# A nanobody on a small helical patch

The surface this nanobody covers is mostly helical, with a short loop and a stretch of strand alongside. It mixes hydrophobic side chains with exposed backbone and a few positive charges, and it belongs to an unannotated protein from a freshwater metagenome.

Target sequence: MATVRLRRGAQEDVAKADGSQLSAIANGLKKLQVSPDLRGEALGDNLAGYRKLVLGCRKLRIVYKYDPLEDLVIVIAIGRRRDEEVYKLALSRISDDSADSLGDI

Starting nanobody: DVQLQASGGGSVQAGGSLRLSCVASQNLSTDTIMGWYRQVPGSQRERVALIFNGYTFYAGSVEGRFTISRDNAKNSIYLQMNNLKPEDSAVYYCRAEGKNGYWGQGTQVTVSS

Structure prediction before any mutation:
Amino acid sequence: MATVRLRRGAQEDVAKADGSQLSAIANGLKKLQVSPDLRGEALGDNLAGYRKLVLGCRKLRIVYKYDPLEDLVIVIAIGRRRDEEVYKLALSRISDDSADSLGDI
Amino acid sequence: DVQLQASGGGSVQAGGSLRLSCVASQNLSTDTIMGWYRQVPGSQRERVALIFNGYTFYAGSVEGRFTISRDNAKNSIYLQMNNLKPEDSAVYYCRAEGKNGYWGQGTQVTVSS
């Protein structure tokens, strides 16, 4: 099973979620442990190399990257599709990769 | 039915530490979302920490100072609170999310400057 790690921004996204959102997020994170390269949809443009997983509530997305060599999923944003909110968050956060306080990835 | 019992509150000076405990009346799976909340009178209840399936999450105001942990053998979760600040003063509650909204009994934490 793949290791799933959340960057600091994604951890804050979970901390802000309400109860129904939290249940959907927990289920989505569990799903990403199995075949993460087959789940969700690939993103393009400025988020090329990342994927999104649509959560059961359909209002939320998990934006993540999968490293098959390490069998590692890195979650960078969890948020709503409305007004491209989650994609704007993800884009702003990928410039902070090297500053992640959780270490290497 | 699941009952939750929170304990370990008290009064400390700023910079001090406290450890809260929460015991569930029955075993809950590691997939069950457990958490700590706090409430100051007149305000909405704030989530400060969550634990489920090996993941831990913290509110930004407590990250680096608080640590949630789970002991499945004792059917318990804990909140280690370090470097406490006056703004951490509140009634702290524990909860098992996703099932009838189980709330633990609150425990008062008071931090003096």

All structures and binding effects here are model predictions, and none is an experimental measurement. Residues are numbered sequentially along each chain, without an antibody numbering scheme. Each design is built on, and compared with, the best one so far, called the baseline.

## CDR1 and CDR2 against the helices

Problem: Is predicted binding increased, decreased or unchanged by N53L/Y55D?

Solution: Decreased. In the baseline, the binder's CDR2 residue Tyr55 rests against target Val4 and hydrogen bonds to Gln33, while Asn53 only grazes target Lys30. The variant cannot be placed reliably on the target. Trading an aromatic ring for a short, charged side chain beside a valine is a plausible cost, but the two replacements arrive together and neither can be blamed alone.

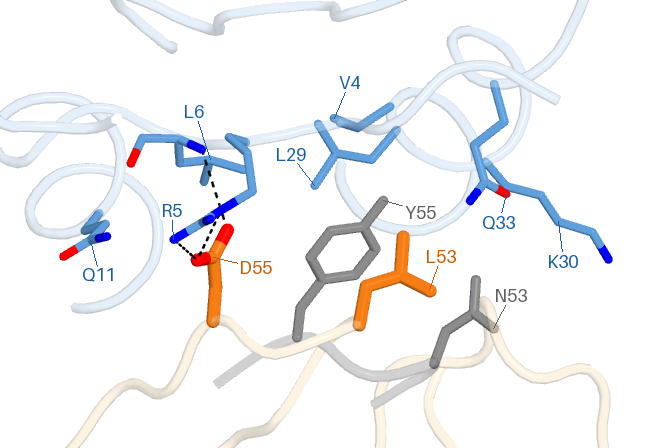
Y55D and N53L near target Val4, Leu29, Lys30 and Gln33, with old side chains in gray, new ones in orange and target residues in blue. Here and below, any dashes link polar atoms that lie close in one sampled model; the description keeps to bonds found in a majority of the models.

Problem: What verdict describes the predicted binding consequence of D31E?

Solution: Decline. The binder's Asp31, in CDR1, forms a salt bridge with target Lys30. Glutamate keeps the charge and adds one methylene, yet the model no longer settles on a binding mode. This suggests that the salt bridge depends on reach as well as charge.

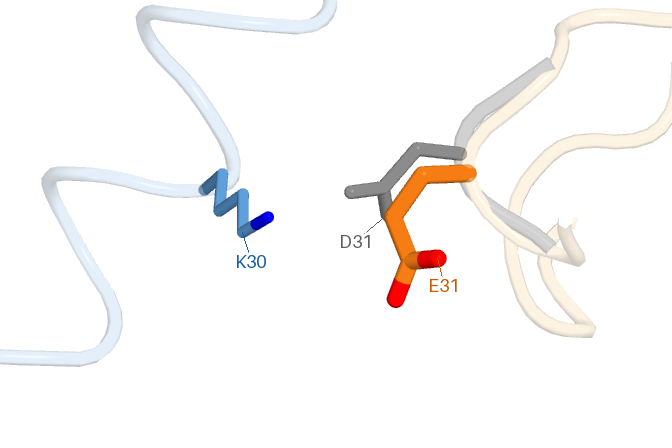
D31E beside target Lys30, with the variant laid onto the earlier design's pose.

Problem: Is I33Y/Y58I expected to increase affinity for the target?

Solution: No, a decrease is expected. The binder's Ile33 in CDR1 lies against target Leu22, and its Tyr58 in CDR2 just brushes target Ala15. With both replaced, the placement becomes uncertain. Tyrosine may be too bulky for the space at position 33, though this design cannot separate that from the loss of the ring at 58.

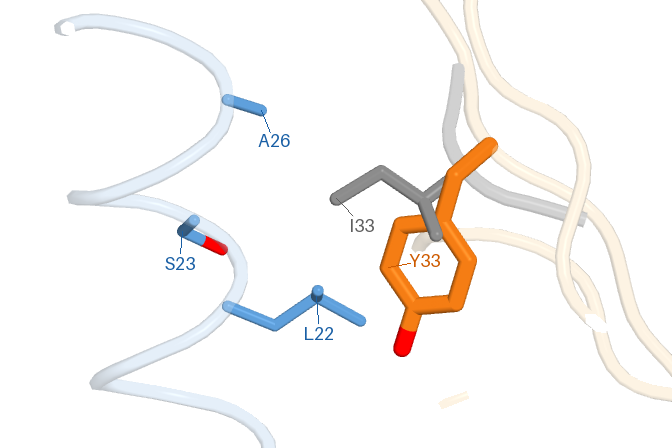
I33Y near target Leu22, Ser23 and Ala26, with the variant laid onto the earlier design's pose.

Problem: Would F57N be preferred over the baseline for engaging the target?

Solution: No, the baseline is predicted to bind better. The binder's Phe57, in CDR2, spans target Leu6, Gln11 and Val14, linking the strand to a helix. The asparagine variant has no dependable pose. A small polar amide is probably a poor substitute for a broad ring on this largely hydrophobic spot.

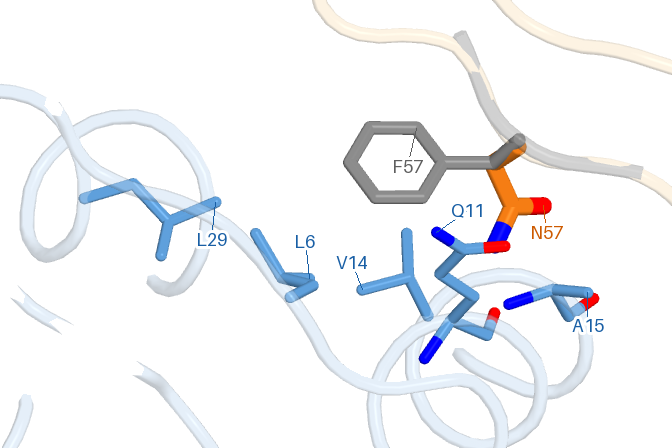
F57N near target Leu6, Gln11 and Val14, with the variant laid onto the earlier design's pose.

Problem: How does predicted affinity change with L50K?

Solution: It falls. The binder's Leu50, in CDR2, makes a hydrophobic contact with target Leu22. With lysine there, the model cannot dock the nanobody with confidence. The likely difficulty is putting a charged group against a leucine, where it would lose water and gain no partner. The starting design remains the baseline.

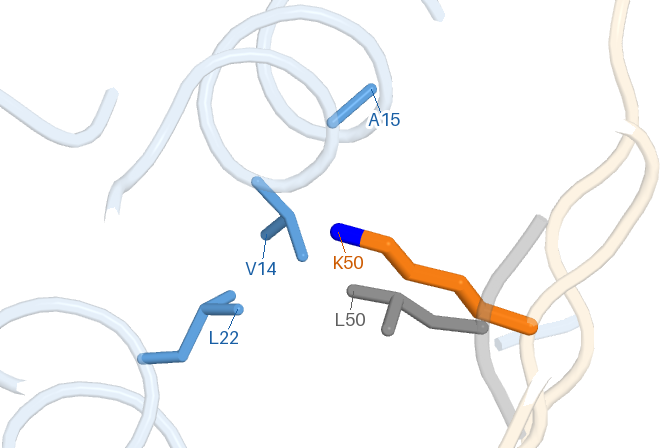
L50K near target Val14, Ala15 and Leu22.

## Leu22 and the edges of the loops

Problem: Would T32D/L50I be a predicted gain or loss for binding?

Solution: A gain. The binder's Ile50 meets target Leu22 much as leucine did, and CDR1 position 32 makes no lasting target contact as either threonine or aspartate. Next door, the binder's Ile33 now also reaches target Ala26. A small shift in CDR1 could account for that, but this design does not show which replacement helps. Both enter the baseline.

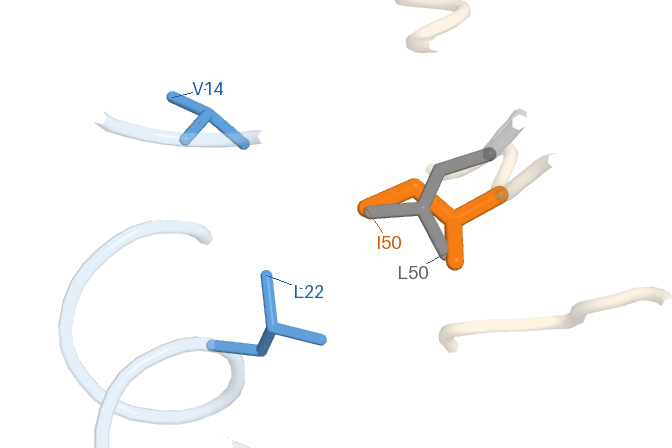
L50I beside target Val14 and Leu22.

Problem: Does T30D leave predicted binding increased, decreased or unchanged?

Solution: Increased. Neither the old nor the new side chain at this CDR1 position holds a contact with the target, and the binder's Tyr55 even loses one with target Leu29. The contacts therefore do not explain the result. Extra negative charge might suit the region around target Lys30 or influence the loop's shape, but both ideas are conjecture. T30D joins the baseline.

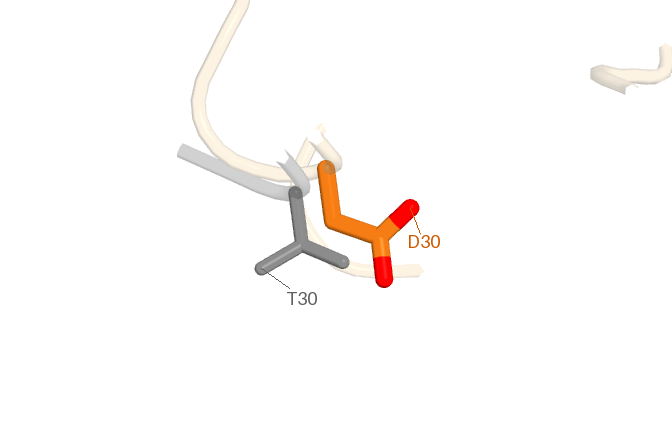
T30D, with no target residue close enough to be drawn.

Problem: What is the predicted effect of G54Q on binding?

Solution: None. The binder's Gly54, in CDR2, has no stable target contact, and glutamine only skims target Gln33. Nearby, the binder's Tyr55 regains target Leu29 while its Phe52 loses target Val14, changes that may roughly cancel. The design comes out about level, and the baseline keeps its glycine.

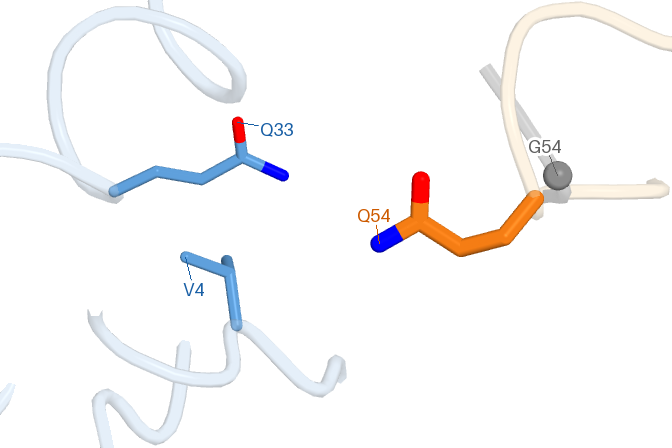
G54Q near target Val4 and Gln33.

## The strand and the helix around Gly19

Problem: Should we expect Y55L/E97H to raise affinity?

Solution: No, a large decrease is expected. In the current baseline, the binder's Tyr55 hydrogen bonds to the backbone of target Val4 and lies against Val4 and Leu6. The binder's Glu97, in CDR3, sits at the fringe of target Gly19 and Leu22. The variant yields no trustworthy pose. A leucine side chain cannot hydrogen bond, and histidine removes a negative charge, so either replacement could be responsible.

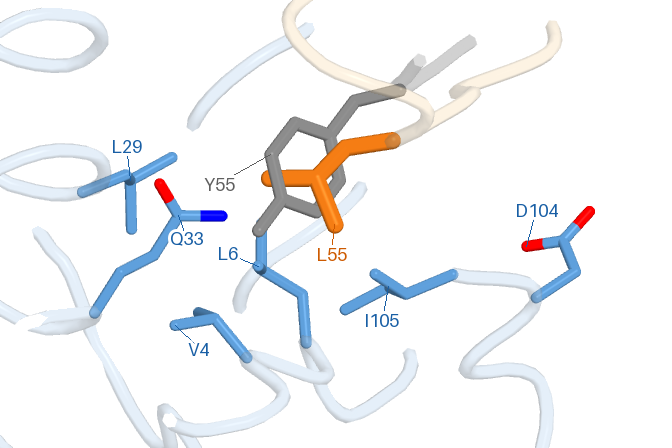
Y55L near target Val4, Leu6, Leu29 and Gln33.

Problem: Would the model prefer E97L to the baseline for engaging the target?

Solution: No, the baseline is predicted to bind far better. Leucine might seem a natural partner for target Leu22, yet the model is unsure where this variant sits. The light contact of the binder's Glu97 with target Gly19 and Leu22 does not explain so large an effect. Its charge, or a role in shaping CDR3, may matter, which would also fit the previous design.

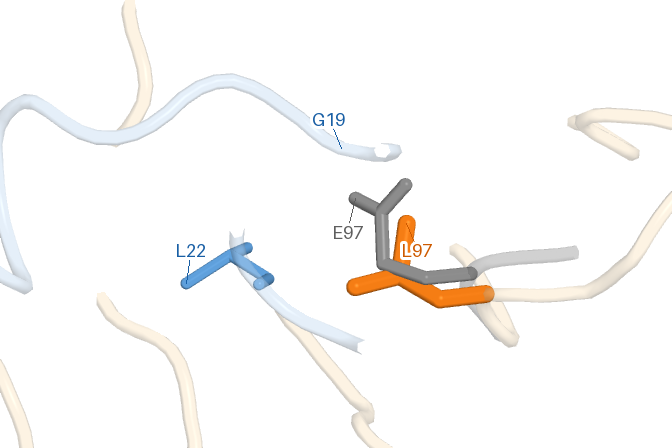
E97L near target Gly19 and Leu22, with the variant laid onto the earlier design's pose.

Problem: What happens to predicted affinity with I33H?

Solution: It falls sharply. The binder's Ile33 fits against target Leu22 and Ala26 on one face of a helix, and with histidine no clear binding mode emerges. Both rings tried here, histidine and the earlier tyrosine, are flatter and more polar than isoleucine. This spot appears to suit a compact aliphatic side chain.

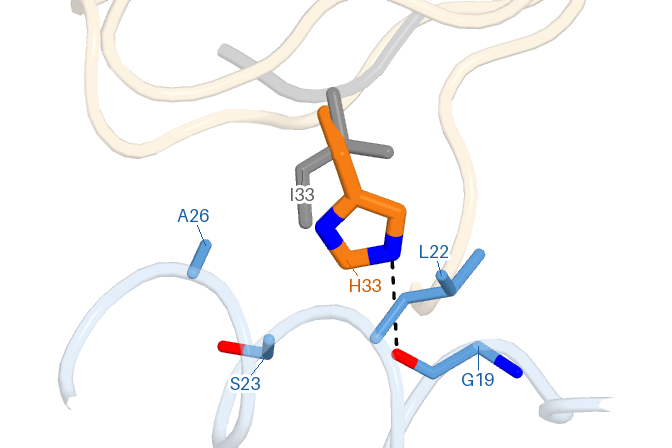
I33H near target Gly19, Leu22, Ser23 and Ala26.

## The hydrophobic surface around Val14

Problem: Is F57A a gain or a loss for predicted binding?

Solution: A large loss. The binder's Ala57 still touches target Val14 and picks up Ala15, but the contacts phenylalanine made with Leu6 and Gln11 are gone. The binder's Tyr55 recovers target Leu29, which evidently does not compensate. A methyl group seems too short to bridge helix and strand.

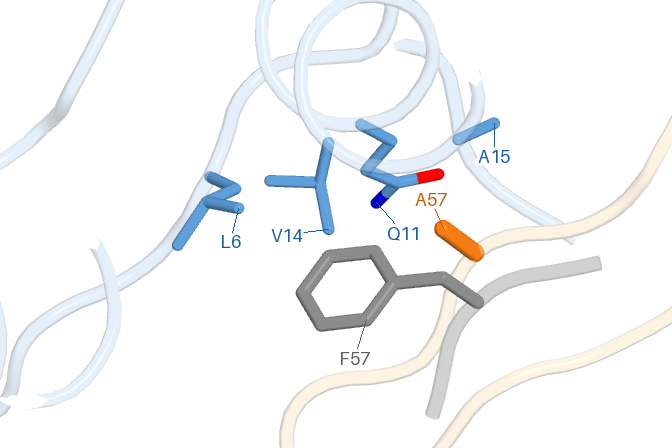
F57A near target Leu6, Gln11, Val14 and Ala15.

Problem: With F57L, is predicted binding increased, decreased or unchanged?

Solution: Greatly decreased. Leucine keeps the binder's position 57 hydrophobic and fairly large, but the model finds no convincing placement for the variant. Hydrophobicity alone appears insufficient. Covering target Leu6, Gln11 and Val14 together probably takes the length and flat face of the ring.

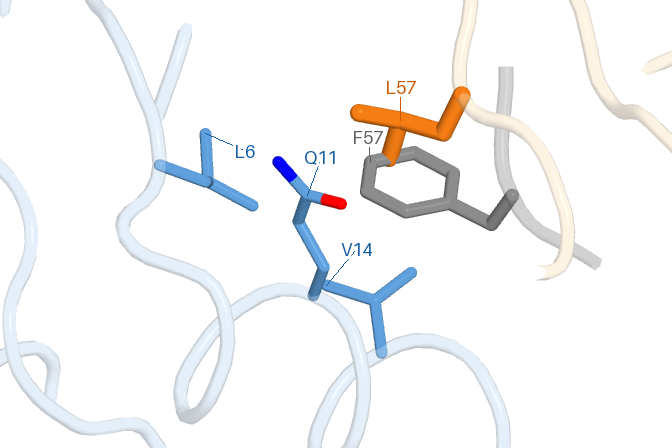
F57L near target Leu6, Gln11 and Val14.

Problem: Which verdict sums up the predicted effect of I50L on binding?

Solution: Improvement. Both side chains at the binder's position 50 contact target Leu22. With leucine restored, the binder's Glu97 also settles against Leu22, although its Tyr55 stops packing against target Val4. Leucine branches farther from the backbone than isoleucine and may allow a closer fit. The result suggests that the earlier gain from T32D/L50I came from the aspartate, though T32D is never tested alone. Leu50 returns to the baseline, alongside Asp30 and Asp32.

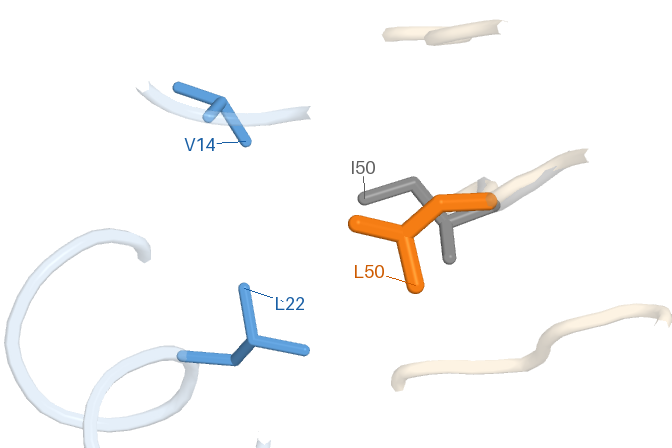
I50L beside target Val14 and Leu22.

Problem: Is higher affinity expected from F57V?

Solution: No, a steep drop is expected. The binder's Phe57 now covers target Leu6, Gln11, Val14 and Ala15, and valine keeps only Val14 and Ala15. As with alanine, the shorter side chain gives up Leu6 and Gln11, which supports the idea that reach matters here.

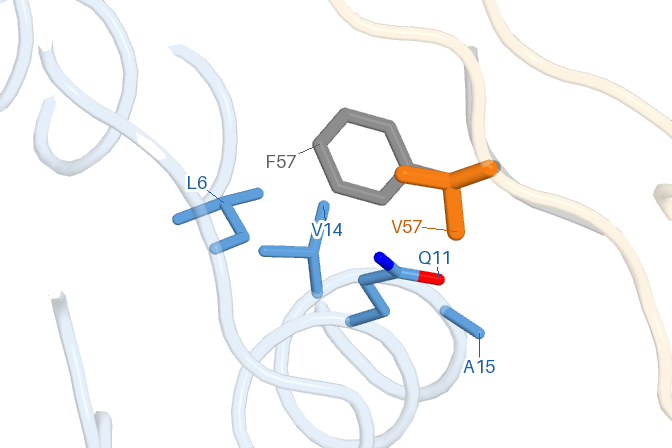
F57V near target Leu6, Gln11, Val14 and Ala15.

Problem: Would Y55M/Y58I be favored over the baseline for binding the target?

Solution: No, the baseline is predicted to bind much better. The binder's Met55 lies against target Leu29, giving up tyrosine's hydrogen bond to the Val4 backbone and its contact with Leu6. The binder's Ile58 loses tyrosine's faint touch on target Ala15, and Phe57 slips off Ala15 too. Losing the hold on the strand is a plausible cause, but the two replacements cannot be separated.

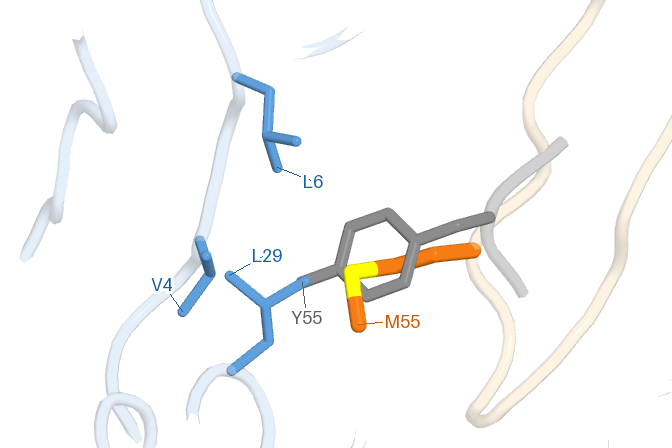
Y55M near target Val4, Leu6 and Leu29.

## The whole interface

The best design is the baseline reached with I50L. It differs from the start only by T30D/T32D, yet it is predicted to bind far better, with a confidently modelled interface.

Final nanobody: DVQLQASGGGSVQAGGSLRLSCVASQNLSDDDIMGWYRQVPGSQRERVALIFNGYTFYAGSVEGRFTISRDNAKNSIYLQMNNLKPEDSAVYYCRAEGKNGYWGQGTQVTVSS

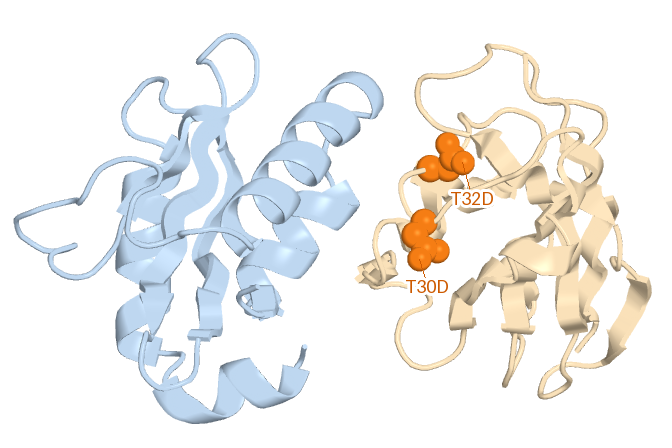
The final complex, with the target in pale blue, the binder in pale orange and the side chains that differ from the start as orange spheres.

The predictions favor a hydrophobic center with aromatic rings in CDR2. The binder's Phe57 covers target Leu6, Gln11, Val14 and Ala15, and every smaller side chain tried there fares worse. Its Phe52, never replaced, lies on target Val14, Ala26 and Leu29. Its Tyr55 contacts target Leu6 and hydrogen bonds to the Val4 backbone, and seems worth keeping, although it is only ever changed alongside another residue. Target Leu22 is best met by the binder's aliphatic Leu50 and Ile33, the latter also reaching target Ser23 and Ala26.

Polar contacts surround this center. The binder's Asp31 pairs with target Lys30, and its Glu97 rests on target Leu22. In the framework, Glu63 forms a salt bridge with target Arg8, and Arg47 hydrogen bonds to the backbone of target Val14, Ala15 and Ala17, though neither is tested by replacement. Aspartates at binder positions 30 and 32 are favored despite making no steady contact.

On the binder, the predictions argue against shrinking Phe57, putting a polar ring at 33 or a lysine at 50, lengthening Asp31, and making Glu97 hydrophobic.